The surface this binder covers is largely nonpolar, formed by a helical stretch at the target's C-terminus together with loop and strand residues near its N-terminus. The target is an M23 family metallopeptidase from Brucepastera parasyntrophica, and the binder is a helical minibinder of 86 residues.

Target sequence: MALFILLPDEMVADIVSYEKNKFSVYMPRNTSVYPLYKGMVASVQYDDIDGVFISIQTRDITIWYTNLTRALIQSSRKTVINTDELIAYSGMTGAIREPQLGIRIESAEDSDRDYTIYLITGKSLK

Starting binder sequence: SPLLDALDSVRAGELSPRLTRLLISYLFLKYKDIVARGGRSEEDRRELREIEEVYREVLRQWAGDPEVMELVRMVMRKLGIDPDAN

Predicted structure:
Amino acid sequence: MALFILLPDEMVADIVSYEKNKFSVYMPRNTSVYPLYKGMVASVQYDDIDGVFISIQTRDITIWYTNLTRALIQSSRKTVINTDELIAYSGMTGAIREPQLGIRIESAEDSDRDYTIYLITGKSLK
Amino acid sequence: SPLLDALDSVRAGELSPRLTRLLISYLFLKYKDIVARGGRSEEDRRELREIEEVYREVLRQWAGDPEVMELVRMVMRKLGIDPDAN
Repeated sequence: MALFILLPDEMVADIVSYEKNKFSVYMPRNTSVYPLYKGMVASVQYDDIDGVFISIQTRDITIWYTNLTRALIQSSRKTVINTDELIAYSGMTGAIREPQLGIRIESAEDSDRDYTIYLITGKSLK
Repeated sequence: SPLLDALDSVRAGELSPRLTRLLISYLFLKYKDIVARGGRSEEDRRELREIEEVYREVLRQWAGDPEVMELVRMVMRKLGIDPDAN
């Protein structure tokens, strides 16, 4: 079972940050990560800020899973990933101080809209 | 409104336990952020009310799931919202 989301008391005390369309959840390194939505792999890369990251495009948005120890998928070809597929292990890579999974949502359509709620609920993105 | 859409999703039983717990946690941070900024504008007060409505719908829909119930009750109490009111 993927535990990317919640330990009840620790999660409430340990959520790192909230911004519109970006949040992080403290979790032990090497926690299994599954995608929140089915989508097409857009990138699997590394940089100094996000560490090891995967981006997956679903409909009109791209969801970034960041600060990973290791990605288990590749961005070769048009790879579709379902929500029951293990895509990564969480980590502490990038410009962060504690083990965590970073999640960021991007859309060219309206960067001021709170897509996080729509991501969680699966409601249509207008 | 994204919060009213979230309320509809909870009401319709559309969320898995995992997604429901994520929603509970995200709204906890959103609520705290609104309060930390003062929470005084009409939009702020509306959002705080809507978050509370989502939590109360979780209490109604998830009465049979101890893990979800424990989490939502805990976060409501941390926010000063009585989960047993009404």

All structures and outcomes here are computed predictions, with nothing measured in an assay. Each mutant carries replacements in the binder and is compared with the baseline, the best design up to that point.

Q: Are E14Y and L27Y likely to improve, impair or maintain binding?

A: They likely impair it. The binder's loop residue Glu14 forms a salt bridge with the target's Lys123, which uncharged tyrosine cannot do. Leu27, in the binder's second helix, only grazes the target's Ile117. The model cannot place this mutant reliably, so its new contacts are unknown.

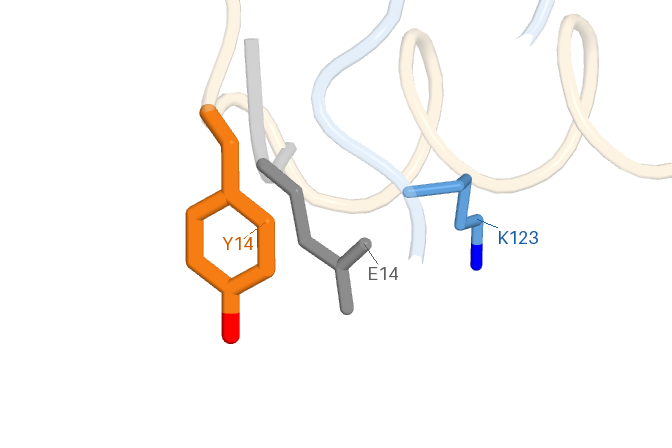
E14Y beside the target's Lys123, with the old side chain in gray, the new one in orange and target residues in blue. The close-ups each come from a single predicted structure, whose polar contacts are dashed; the text goes by what most predictions agree on, which may be fewer bonds.

Q: Can S9V and L29M be regarded as beneficial for engaging the target?

A: Yes, they are predicted to be beneficial, and this mutant becomes the baseline. In the binder's first helix, Ser9 rests on the target's Thr121, while valine also reaches Lys123, plausibly offering a better nonpolar partner for the carbon atoms of both. In the second helix, Met29 keeps leucine's contacts with the target's Ile15 and Tyr18. The salt bridge from the binder's Glu14 disappears, so it seems dispensable.

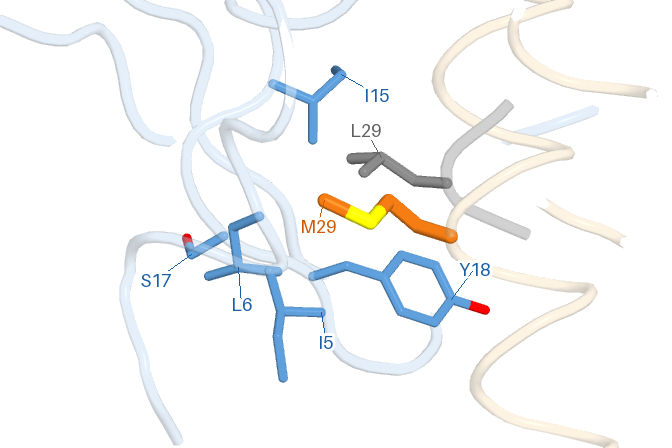
L29M near the target's Ile15, Ser17 and Tyr18.

Q: If D5E, Y26I and K30M are introduced, is binding predicted to drop?

A: No, it is predicted to rise sharply, making this the baseline. In the binder's first helix, Asp5 lies against the target's Tyr118 and Lys123. Glutamate, one carbon longer, keeps these contacts and adds hydrogen bonds to Thr121, Ser124 and the backbone of Lys123 and Ser124.

In the binder's second helix, Ile26 keeps tyrosine's contacts with the target's Tyr18, Thr116 and Ile120, gives up Asp114 and Ile117, and gains Ile15 and Phe23. Met30 stays on the target's Tyr18 and Ile117 without lysine's salt bridge to Asp114. Nonpolar packing seems to suit this patch better than polar links to Asp114, though the three replacements share the credit.

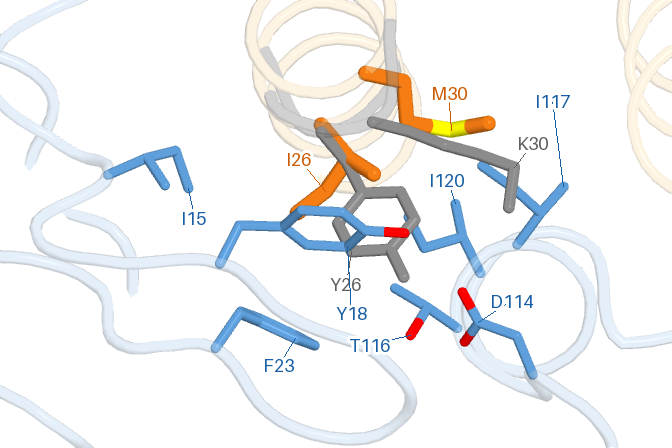
Y26I and K30M among the target's Ile15, Tyr18, Phe23, Asp114, Ile117 and Ile120.

Q: Will L23I, I26M and M29F let the binder engage the target more strongly?

A: No, predicted engagement is much weaker. All three sit in the binder's second helix, where Leu23 meets the target's Ile120, Ile26 fills the neighboring patch, and Met29 covers the target's Ile15 and Tyr18. No dependable pose emerges. Since every replacement is nonpolar, shape may matter here as well as hydrophobicity.

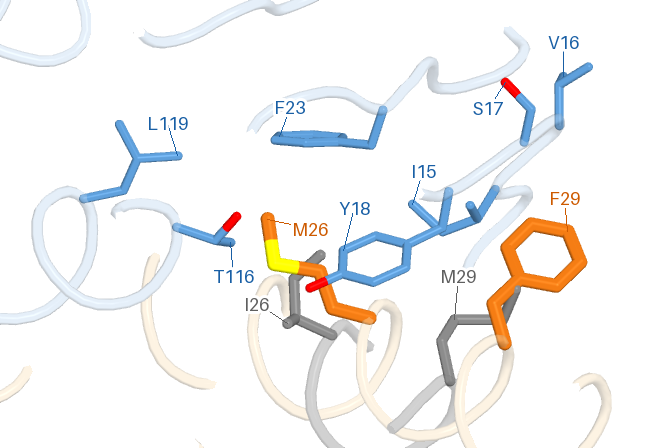
I26M and M29F near the target's Ile15, Tyr18, Phe23 and Thr116.

Q: What do P2L, E5D and E14M likely do to binding?

A: They likely impair it severely. The binder's Pro2, at the start of its first helix, rests on the target's Ile117 and Tyr118, while Glu14 now only brushes the target's Lys123. The mutant's placement is uncertain, but shortening the binder's Glu5 could put its hydrogen-bond partners out of reach.

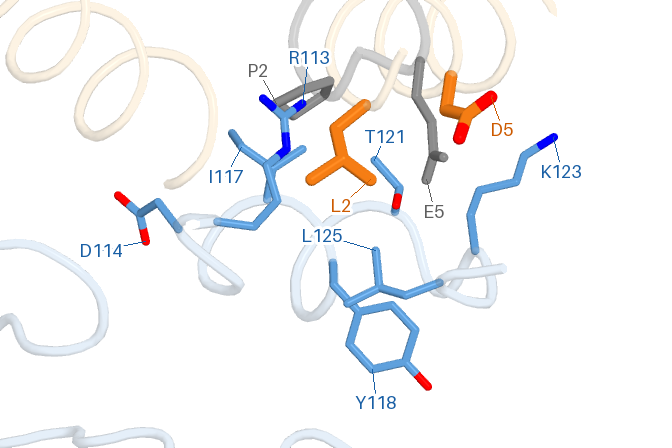
E5D and P2L near the target's Ile117, Tyr118, Thr121 and Lys123.

Q: Do P2F, A6V and R21S benefit engagement of the target?

A: No, they are predicted to be highly detrimental. Two add bulk to the binder's first helix, where Pro2 meets the target's Ile117 and Tyr118 and Ala6 lies just off Ile117 and Thr121. The binder's Arg21 hardly reaches the target's Met11. Crowding is possible, but there is no trustworthy pose to confirm it.

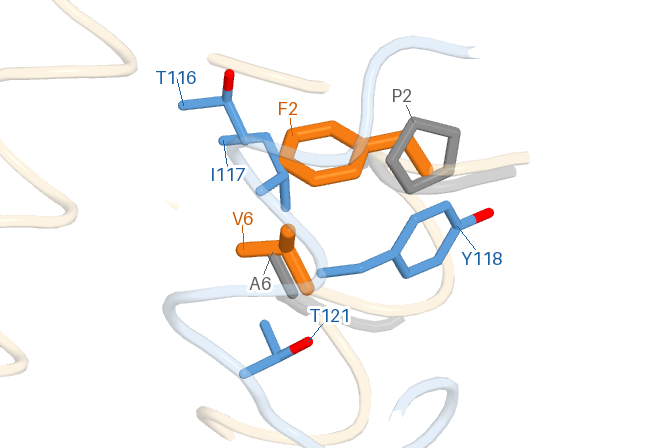
P2F and A6V laid onto the earlier design's pose, near the target's Ile117, Tyr118 and Thr121.

Q: With P2M and L22I in place, is binding predicted to drop?

A: Yes, it is predicted to drop steeply. The binder's Met2 keeps proline's contacts with the target's Ile117 and Tyr118. In its second helix, Leu22 touches the target's Phe23 and Ile120, whereas isoleucine, branching closer to the backbone, retains only Ile120. The binder's Glu5 also stops packing against the target's Thr121. These modest changes do not fully explain so large a fall.

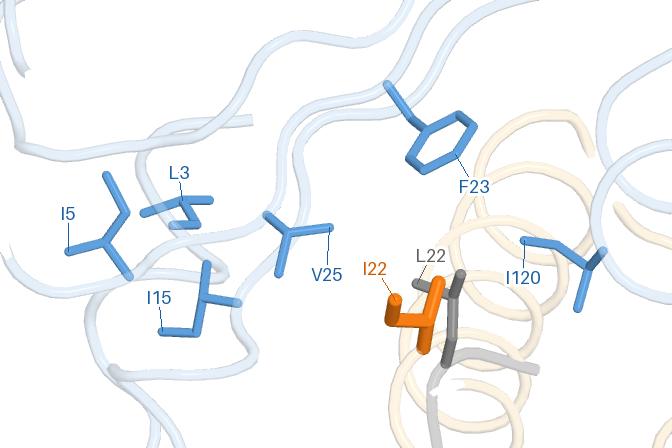
L22I near the target's Ile15, Phe23 and Ile120.

Q: Will V9D and R18T make the binder engage more strongly?

A: No, much less strongly, according to the prediction. The binder's Val9 sits against the target's Thr121 and Lys123, and Arg18, in its second helix, skims the target's Phe4. The mutant has no reliable pose. Aspartate might seem a natural partner for lysine, but shielding its charge from water could cost more than the pairing returns.

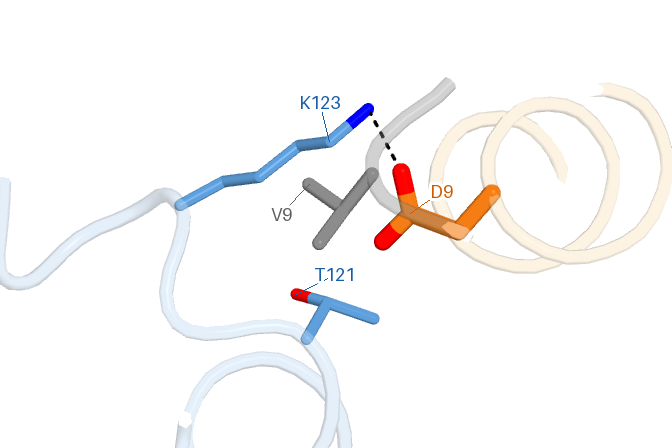
V9D beside the target's Thr121 and Lys123.

Q: Should V9N, R18W and M29Q improve, impair or maintain binding?

A: They likely impair it greatly. The binder's Val9 and Met29 both become polar amides, while tryptophan replaces an arginine only loosely touching the target's Phe4. The model finds no convincing arrangement. Amides may be poor substitutes for nonpolar contact with the target's Thr121, Ile15 and Tyr18.

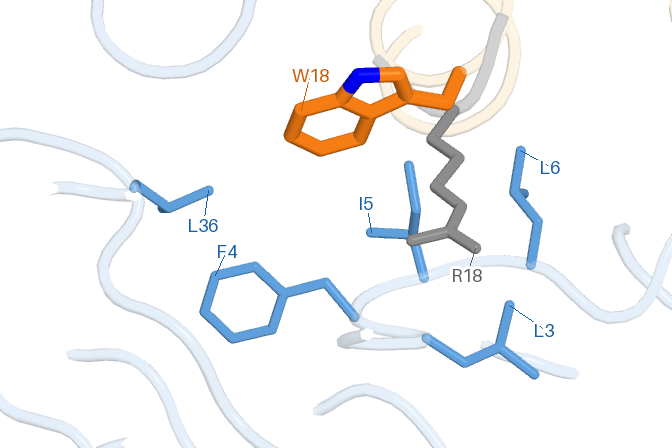
R18W near the target's Leu3, Phe4 and Ile5.

Q: Can L19E, I26V and D33N be considered beneficial?

A: No, the predicted harm is large. All lie in the binder's second helix. Leu19 rests on the target's Leu3, whereas glutamate merely grazes Ile120. The binder's Val26, a carbon smaller than isoleucine, keeps the target's Thr116 and Ile120 but loses Ile15, Tyr18 and Phe23, suggesting an underfilled patch. The binder's Asn33 turns a faint contact with the target's Tyr18 into a hydrogen bond to its backbone, but Glu5 loses its bonds to the target's Thr121 and the Lys123 backbone.

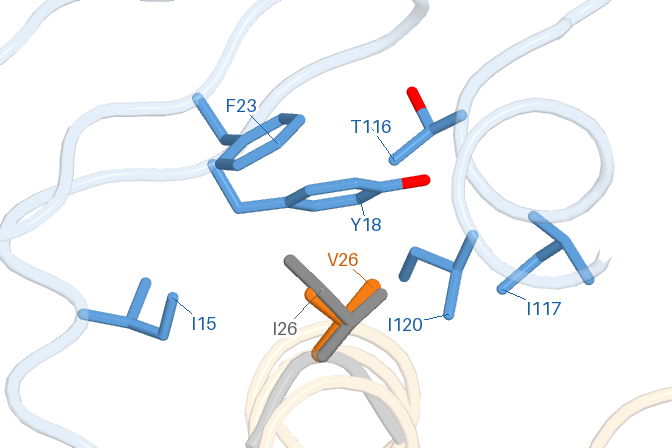
I26V among the target's Ile15, Tyr18, Phe23, Thr116 and Ile120.

Q: Suppose R21L, L22A and M29Q are introduced. Is binding predicted to drop?

A: Yes, by a wide margin. The binder's Arg21 is peripheral, but alanine removes most of the Leu22 side chain that meets the target's Phe23 and Ile120, and glutamine makes the binder's position 29 polar. Lost hydrophobic packing is a reasonable inference, although the mutant's pose is unresolved.

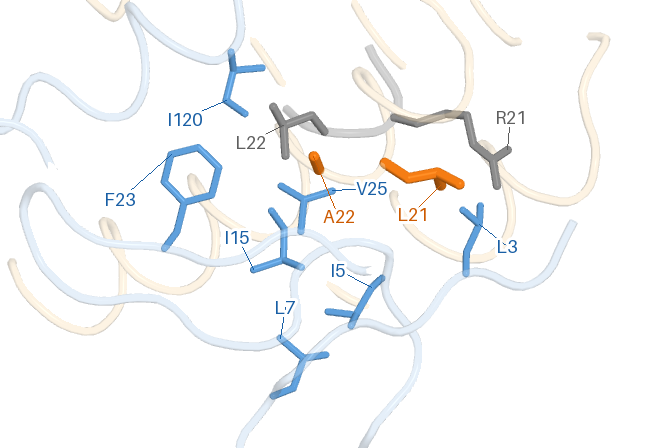
L22A and R21L near the target's Leu7, Ile15, Phe23 and Ile120.

Q: Will P2M, E5F and E14N strengthen the binder's hold?

A: No, the modelled hold is far weaker. The binder's Met2 adds the target's Asp114 to proline's contacts, and Asn14 loses glutamate's faint touch on the target's Lys123. The binder's Phe5 retains only the target's Tyr118, and its ring cannot make glutamate's hydrogen bonds, a plausible cause of the decline. The binder's Val9 also parts from the target's Lys123.

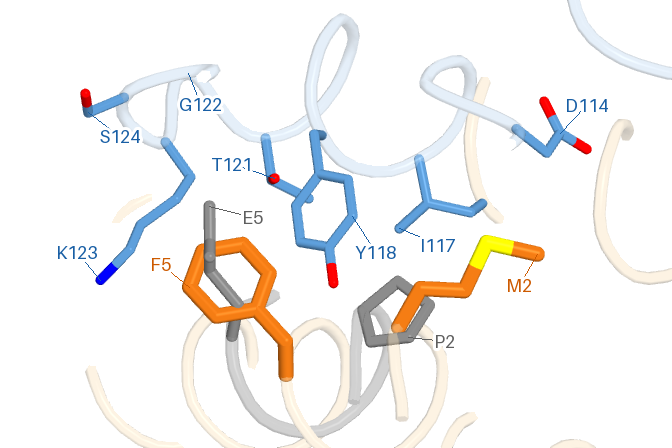
E5F and P2M near the target's Asp114, Tyr118, Thr121, Lys123 and Ser124.

Q: How are M29Y and D33V likely to affect binding?

A: They likely impair it. The binder's Tyr29 keeps methionine's contacts with the target's Ile15 and Tyr18 and adds a hydrogen bond to the Ile15 backbone. Its Val33, like aspartate, scarcely meets the target's Tyr18. Farther away, the binder's Glu14 regains its salt bridge, but Glu5 loses packing on the target's Thr121 and Lys123 and its bond to the Lys123 backbone. A local gain may come at the expense of the fit elsewhere.

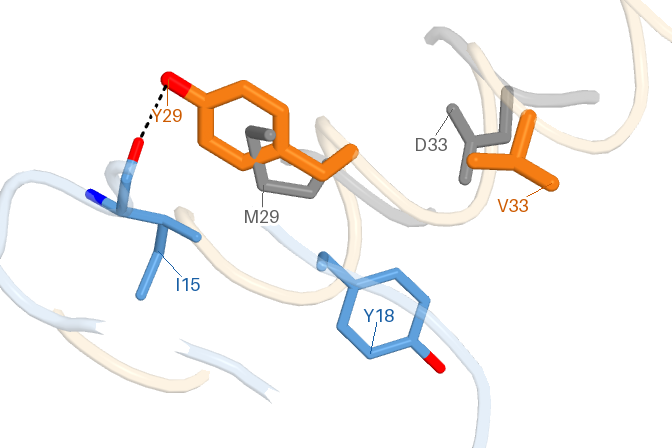
M29Y and D33V beside the target's Ile15 and Tyr18.

Q: Are A6D, V9S and E14Q beneficial for engagement?

A: No, they are expected to be very detrimental. The binder's Ala6 becomes charged close to the target's Ile117 and Thr121, Val9 reverts to serine, and the outlying Glu14 loses its charge. No pose is well supported, but this face of the binder's first helix may now be too polar.

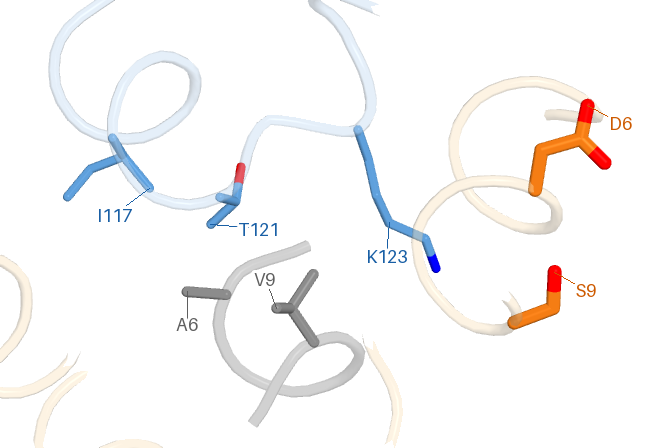
A6D and V9S laid onto the earlier design's pose, near the target's Ile117, Thr121 and Lys123.

Q: Given E5D, V9S and I26Y, is binding predicted to drop?

A: Yes, it is predicted to drop heavily. All three restore starting residues. The binder's Asp5 loses glutamate's hydrogen bonds, Ser9 loses the target's Lys123, and Tyr26 trades the target's Ile15 and Phe23 for Ile117. The binder's Met30 also comes away from the target's Tyr18 and Ile117. The Glu14 salt bridge returns without compensating, which supports the combined value of the binder's Glu5, Val9 and Ile26.

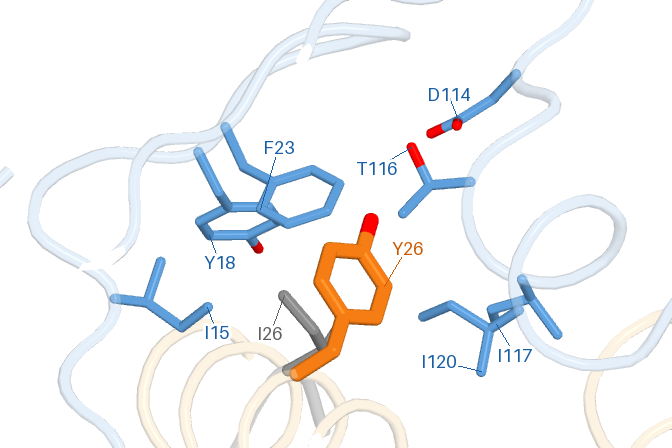
I26Y among the target's Ile15, Tyr18, Phe23, Ile117 and Ile120.

Q: Will D8E, L19M and F28K let the binder engage the target more strongly?

A: Yes, more strongly in the prediction, and this mutant becomes the baseline. The binder's Met19 contacts the target's Ile120, where leucine touches Leu3, so its flexible nonpolar chain may reinforce the main patch. In the binder's first helix, Asp8 grazes the target's Lys123, and in the second, Phe28 rests on the target's Val12. Neither Glu8 nor Lys28 holds a lasting contact, so those interactions appear expendable. The contacts alone cannot say which replacement helps.

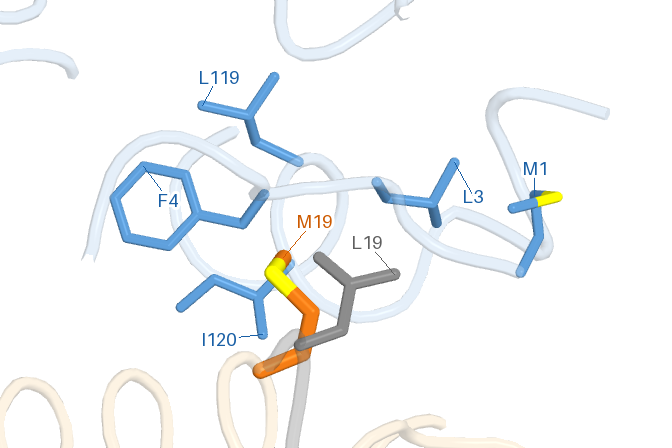
L19M near the target's Leu3, Phe4 and Ile120.

Q: Would P2V, E14D and M30N improve, impair or maintain binding?

A: They likely impair it badly. The binder's Pro2 and Met30 both touch the target's Ile117, as well as Tyr118 and Tyr18 respectively, while Glu14 remains marginal. The mutant cannot be positioned with confidence. Short, polar asparagine may fail to replace methionine's packing, and valine lacks proline's rigid ring.

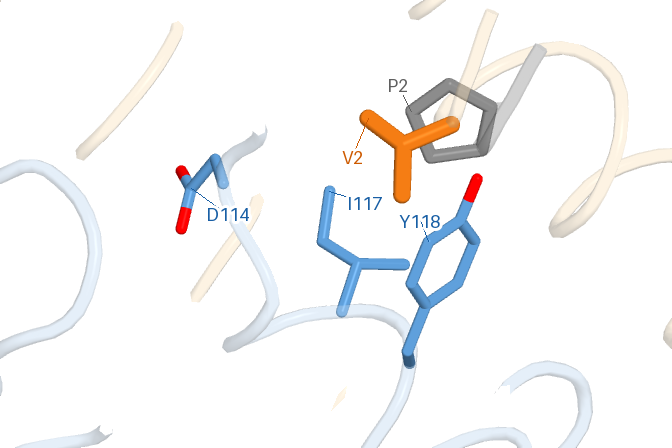
P2V near the target's Asp114, Ile117 and Tyr118.

Q: Can E5Q and L23T be regarded as beneficial?

A: No, predicted binding suffers greatly. Glutamine matches the length of the binder's Glu5 but loses its charge and turns one hydrogen-bond acceptor into a donor, which may not suit the groups around the target's Lys123 and Ser124. Threonine offers the target's Ile120 less nonpolar surface than the binder's Leu23 does. With no credible pose, either replacement could be responsible.

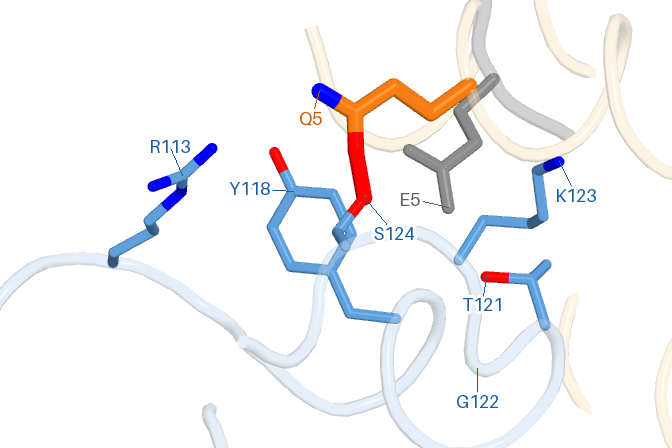
E5Q near the target's Tyr118, Thr121, Lys123 and Ser124.

The best design overall carries D5E, D8E, S9V, L19M, Y26I, F28K, L29M and K30M. It has a confidently modelled interface and is predicted to bind far better than the starting design.

Final binder sequence: SPLLEALEVVRAGELSPRMTRLLISILKMMYKDIVARGGRSEEDRRELREIEEVYREVLRQWAGDPEVMELVRMVMRKLGIDPDAN

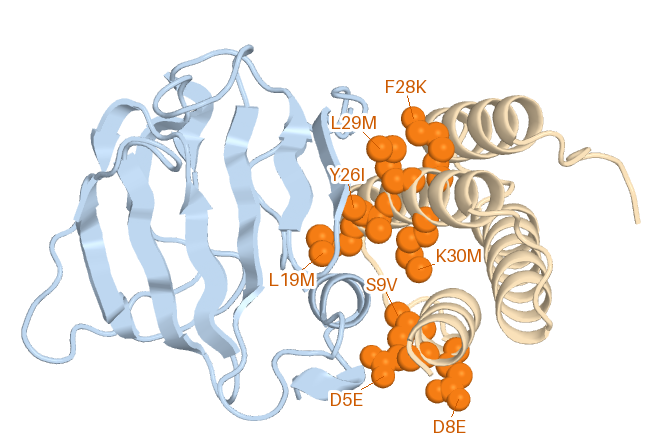
The whole final complex, with the target in pale blue, the binder in pale orange and side chains that differ from the start as orange spheres.

Q: What does this target want from a binder?

A: The predictions favor a nonpolar face with a precise polar anchor, although replacements always come in groups, so individual preferences are inferences. The anchor is glutamate at binder position 5, hydrogen bonding to the target's Thr121, Ser124 and nearby backbone. Beside it, the binder's Pro2 covers the target's Ile117 and Tyr118, and Val9 covers Thr121 and Lys123.

On the binder's second helix, the favored arrangement puts Met19, Leu22 and Leu23 around the target's Ile120, with Ile26 spanning the target's Ile15, Tyr18, Phe23, Thr116 and Ile120. Methionines at binder positions 29 and 30 flank the target's Tyr18. At the edge, the binder's Ser25 hydrogen bonds to the backbone of the target's Ala13, and Arg18 pairs with the target's Asp9, though neither interaction is tested on its own.

The predictions argue against shortening or neutralizing the binder's Glu5, replacing Pro2, resizing Ile26, placing rings at position 29, or making positions 9, 19, 23, 29 and 30 polar. They also give no reason to preserve salt bridges to the target's Lys123 or Asp114 at the expense of that packing.